A glutamine on a helix, flanked by glutamates, an arginine and hydrophobic patches, lay at the centre of the site that an antibody Fv addressed on the Pseudomonas chaperone protein SigE. Every structure and outcome described here was predicted, and no binding was measured.

Target sequence: METLLCSLYDALGLEMNIDEPALLIDEELMVHFDESPQGLEMICPLGEIPTDAALMRQALQMNYAGPLILASDVDGEVLLALVRMPDGSSGEELLAALEGLVQAAREIKSEFY

Starting Fv: VH: QVQLQESGPGLVAPSQSLSITCTVSGFSLDYYDLNWVRQPPGKGLEWLGMIYSWYGDAYNSALKSRLSISKDNSKSQVFLKMNSLHTDDTARYYCARLTILGPSYWGQGTTLTVSS VL: DIVLTQSPASLSASVGETVTITCRASGNIKNSLAWYQQKQGKSPQLLVYSASKLLDGVPSRFSGSGSGTQYSLKINSLQPEDFGSYYCQHLYRLPWTFGGGTKLEIK

Numbering is sequential along each chain, not by an antibody scheme. Binder residues carry HC (heavy chain) or LC (light chain), and all others belong to the target.

The first mutant, HC Y31R, HC Y52H and HC L98R, ranked far worse than the start. HC Y52 had rested against G100 and Q103, hydrogen-bonding to the G100 backbone. The mutant could not be placed reliably, so its contacts offered no explanation.

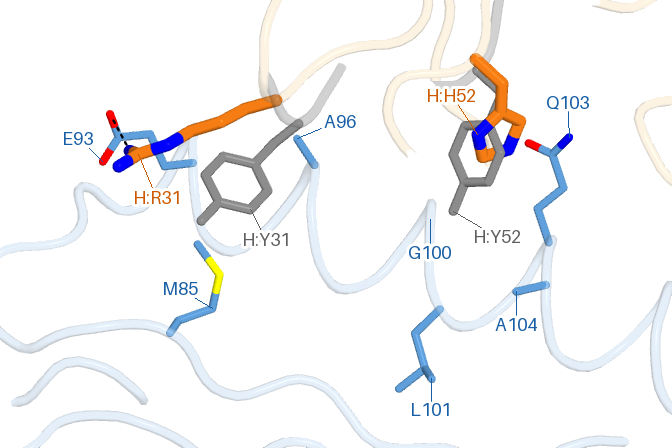
HC Y52H and HC Y31R near A96, G100 and Q103, with old side chains gray, new ones orange and target residues blue. Throughout, dashed lines are the polar contacts of just the one model drawn; a bond that most other predictions lack is treated as absent in the text.

Combining HC S53A, HC Y55I and LC K30G gave a predicted gain and became the running best. In CDR-H2, HC I55 lay against A104 and E107, whereas the tyrosine had met M62 and I108. LC G30 gave up the lysine's contact with E28, and HC A53 stayed clear of the target. The compact isoleucine may have fitted the helix better, although its effect was not isolated.

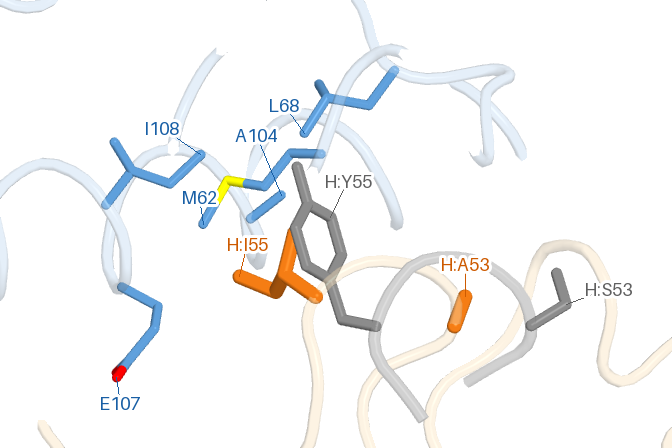
HC Y55I and HC S53A with M62, A104, E107 and I108.

HC A58F, in CDR-H2, produced a large predicted loss. Neither side chain steadily touched the target, yet HC Y31 left P67 and A97, and HC D33 left Q103. The ring may have crowded its own neighbours.

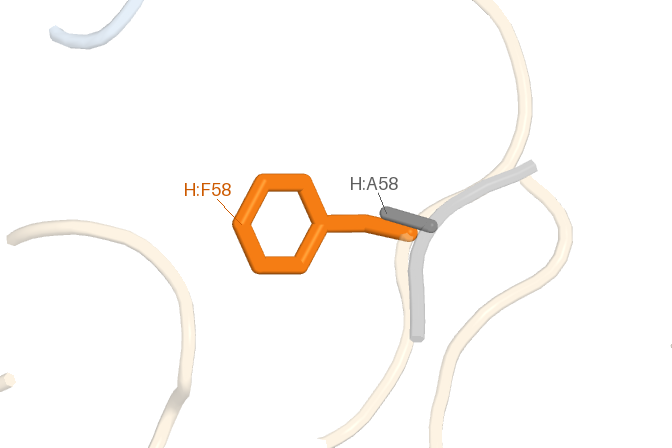
HC A58F, with the old binder laid onto the new pose and no target residue close enough to draw.

With HC T99K, LC S32N and LC R93H, predicted affinity decreased. The lysine added contact with L95 and the asparagine kept a hydrogen bond to D26, but the histidine lost the arginine's salt bridge to E28, a plausible cost beside this acidic patch.

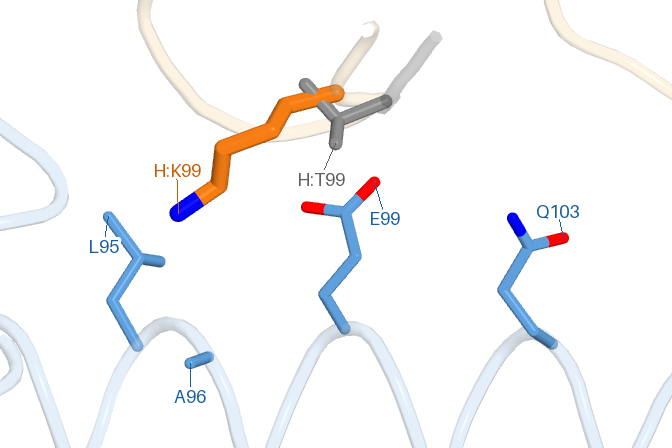
HC T99K with L95, A96, E99 and Q103.

The mutant carrying HC L101M, LC S32Y and LC W96Y ranked far worse. In CDR-H3, HC L101 had nestled against target L12 and L98, and methionine lost these hydrophobic contacts while holding on to E99. That may have outweighed the hydrogen bonds of LC Y32 to D26 and LC Y96 to Q103.

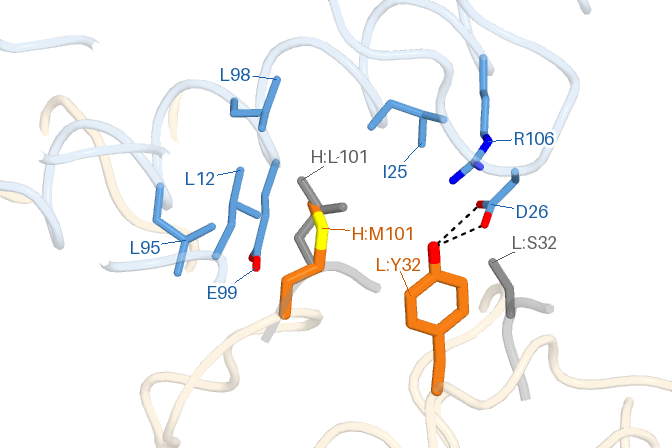
HC L101M and LC S32Y with target L12, D26, L98, E99 and R106.

LC L94T, in CDR-L3, ranked worse. Threonine hydrogen-bonded to E107, which leucine had only grazed, but HC Y31 slipped from P67 and A97, and HC D33 from Q103. The local improvement apparently came at a price elsewhere.

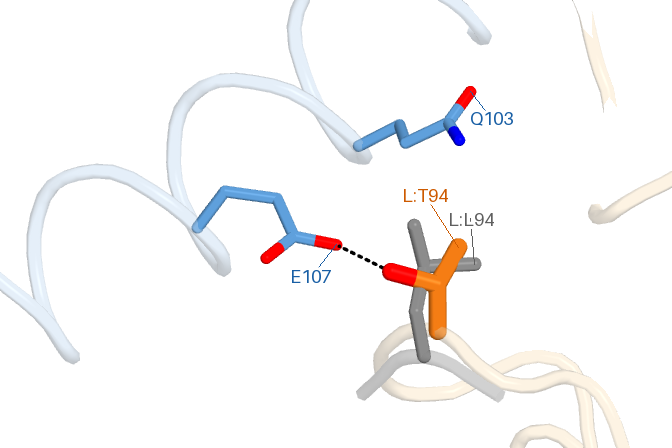
LC L94T near Q103 and E107, with the old binder laid onto the new pose.

LC W96Y alone increased predicted affinity and was kept. Tryptophan had merely leaned on Q103, the central glutamine, whereas tyrosine hydrogen-bonded to it, as did the HC L98 backbone. A hydroxyl probably suited the glutamine's amide better. The earlier loss involving this change therefore pointed to HC L101M, LC S32Y or the combination.

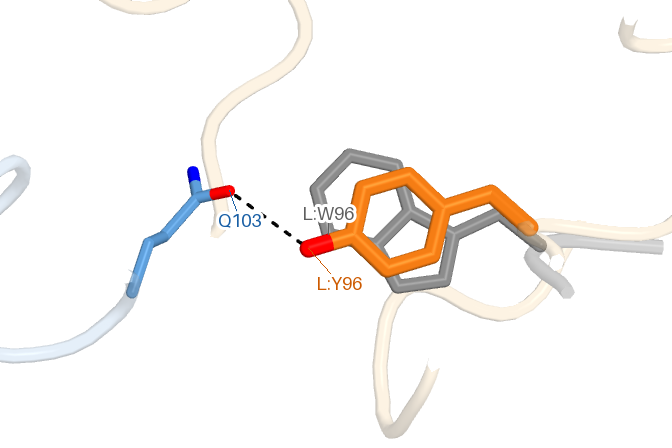
LC W96Y beside Q103.

HC Y32H, LC G30P and LC Y96F together brought a predicted loss. Histidine preserved contact with A96 and proline settled against D26, but phenylalanine, lacking the hydroxyl, only brushed Q103. The HC L98 backbone also released Q103, consistent with a preference for polar partners there.

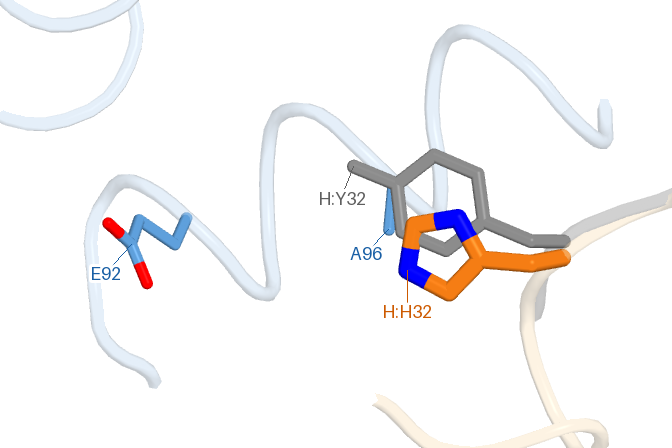
HC Y32H near E92 and A96.

The mutant with HC D33N, HC G102S and LC N31S ranked better and became the running best. In CDR-H1, HC N33 turned a simple contact with Q103 into a hydrogen bond, plausibly because an amide can donate as well as accept. LC S31 added a side-chain bond to D26, while HC S102 only skimmed L95 and E99. No change could be credited alone.

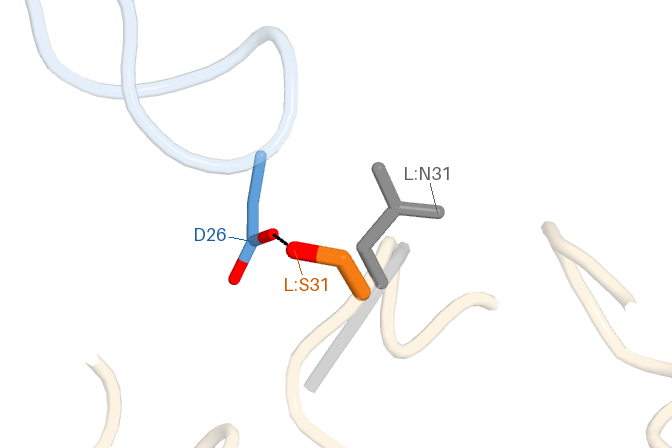
LC N31S beside D26.

Predicted affinity decreased sharply with HC Y32I, HC N33Q and LC S32Y. Isoleucine lost the aromatic contact with A96, although glutamine still bonded to Q103. LC S32 had hydrogen-bonded to both D26 and R106, and tyrosine kept only the bond to R106. The pose shifted, perhaps to accommodate the larger side chains.

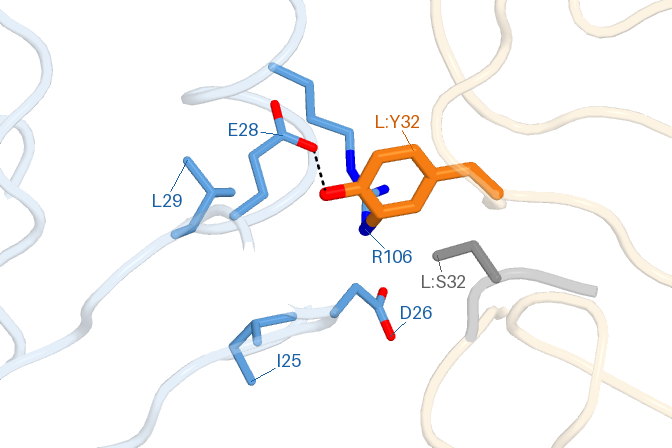
LC S32Y among I25, D26, E28 and R106.

LC L55A left the ranking about the same and was not adopted. Neither residue at this CDR-L2 position made lasting contact with the target.

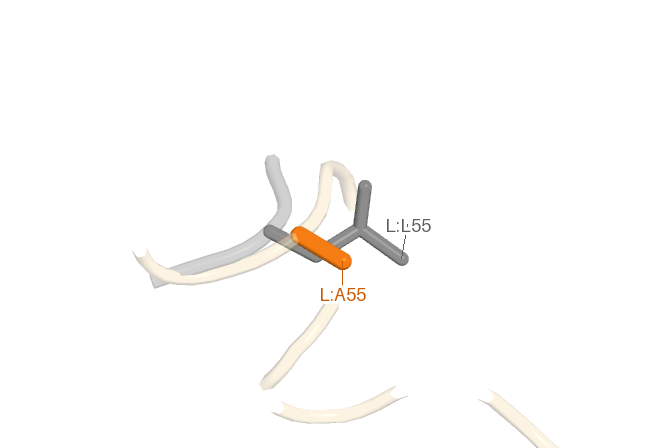
LC L55A, with no target residue close enough to draw.

HC Y52F, HC T99R and LC S32E gave a large predicted loss. Phenylalanine retained contact with Q103 and E107, and salt bridges formed from HC R99 to E99 and from LC E32 to R106. However, LC E32 also sat near the like-charged D26, and the LC S31 backbone let go of that aspartate. Repulsion may have outweighed the new pairings.

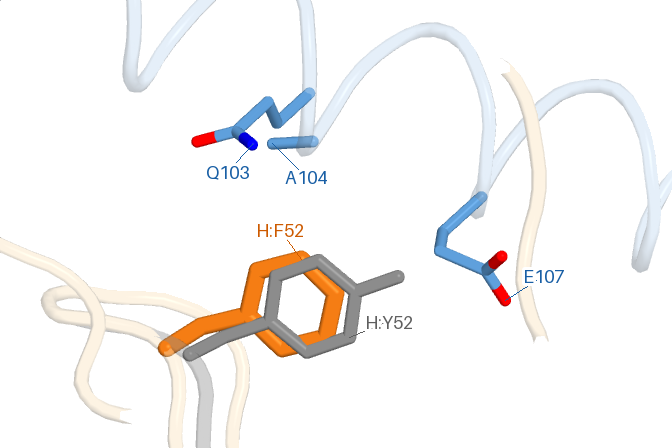
HC Y52F with Q103, A104 and E107.

The combination of HC L98M, LC S32G and LC L91W ranked far worse. The original residues had hydrogen-bonded to Q103, D26 and R106, the leucines through their backbones. Glycine removed a hydroxyl and tryptophan added bulk, but without a dependable model of the complex the cause remained unclear.

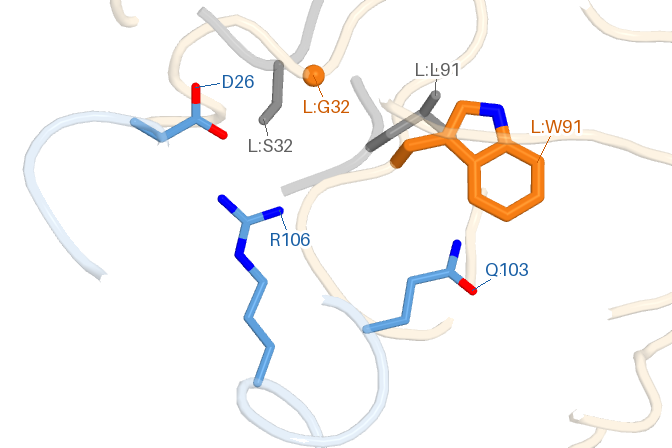
LC S32G and LC L91W near D26, Q103 and R106.

HC Y31F, HC L98I and HC I100V decreased predicted affinity. The CDR-H3 backbone bonds to E99 and Q103 survived, while HC F31 lost contact with A96 and LC Y92 no longer rested on R106. These small differences only partly explained the result.

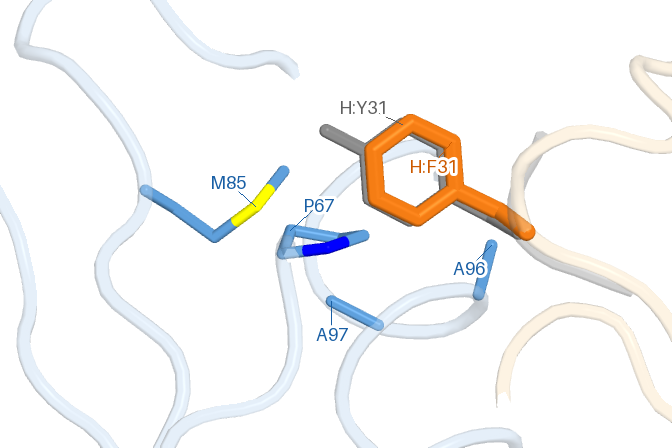
HC Y31F with P67, M85, A96 and A97.

With LC Y92F, predicted affinity was essentially unchanged, and the running best stood. Hydrogen bonds to E28 and R106 disappeared, but the ring still lay against both and reached D26, suggesting that it mattered more than the hydroxyl.

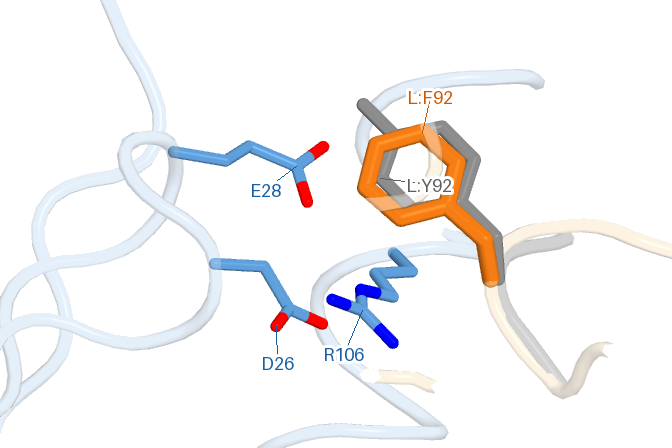
LC Y92F with D26, E28 and R106.

HC L98F, HC L101A and LC I29P led to a large predicted loss. Alanine removed most of the side chain that had reached target L12 and L98, and proline may have distorted CDR-L1. Both explanations were tentative, since no trustworthy binding arrangement emerged.

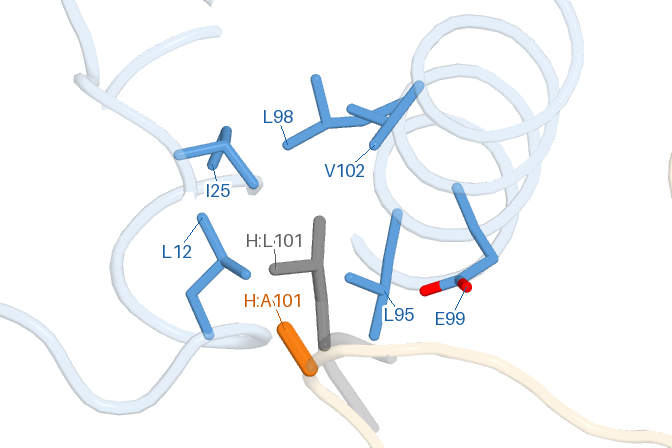
HC L101A near target L12, L95, L98 and E99, with the mutant laid onto the earlier design's pose.

HC Y52S, HC A58F and LC L94T together ranked better and were kept. Serine gave up the tyrosine's contacts with Q103 and E107, while HC F58 now pressed against E107, LC T94 hydrogen-bonded to it, and HC I55 reached M62 and L68. HC A58F and LC L94T had each been a predicted loss alone. Removing the tyrosine may have made room for them, although other changes adopted in between could also have contributed.

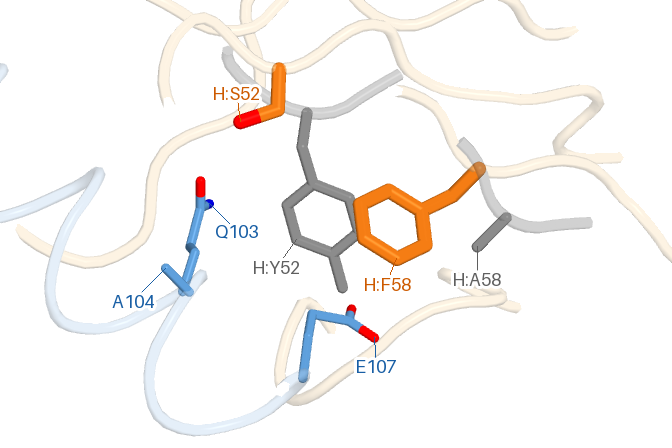
HC Y52S and HC A58F with Q103, A104 and E107.

This mutant was the overall best, ranking far better than the start with a confidently predicted interface. It carried HC D33N, HC Y52S, HC S53A, HC Y55I, HC A58F, HC G102S, LC K30G, LC N31S, LC L94T and LC W96Y.

Final Fv: VH: QVQLQESGPGLVAPSQSLSITCTVSGFSLDYYNLNWVRQPPGKGLEWLGMISAWIGDFYNSALKSRLSISKDNSKSQVFLKMNSLHTDDTARYYCARLTILSPSYWGQGTTLTVSS VL: DIVLTQSPASLSASVGETVTITCRASGNIGSSLAWYQQKQGKSPQLLVYSASKLLDGVPSRFSGSGSGTQYSLKINSLQPEDFGSYYCQHLYRTPYTFGGGTKLEIK

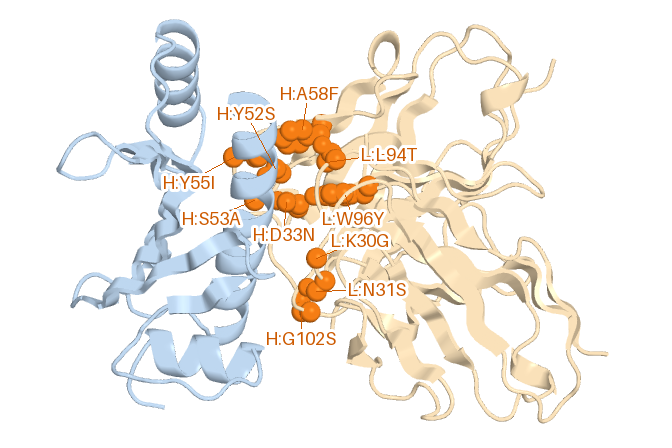
The final complex, with the target pale blue, the binder pale orange and side chains that differ from the start as orange spheres.

Overall, the predictions favored neutral hydrogen-bonding partners for the target's polar residues, surrounded by hydrophobic packing. Q103 suited an asparagine at HC 33 and a tyrosine at LC 96, although the tyrosine's bond was not evident in the final model. E99 was held by the CDR-H3 backbone and HC S102, D26 and R106 by serines at LC 31 and LC 32, and E107 by LC T94 and HC F58, a pair favored only in the design with a small HC 52. Packing came from leucine at HC 101 against target L12 and L98, tryptophan at HC 54 against P67, V83 and G100, isoleucine at HC 55, and aromatic rings at HC 31, HC 32 and LC 92. Though largely on the evidence of combined changes, the predictions disfavored replacing HC L101, placing a bulky or acidic residue at LC 32, stripping hydrogen bonds from Q103, and adding a ring at HC 58 while HC 52 remained large.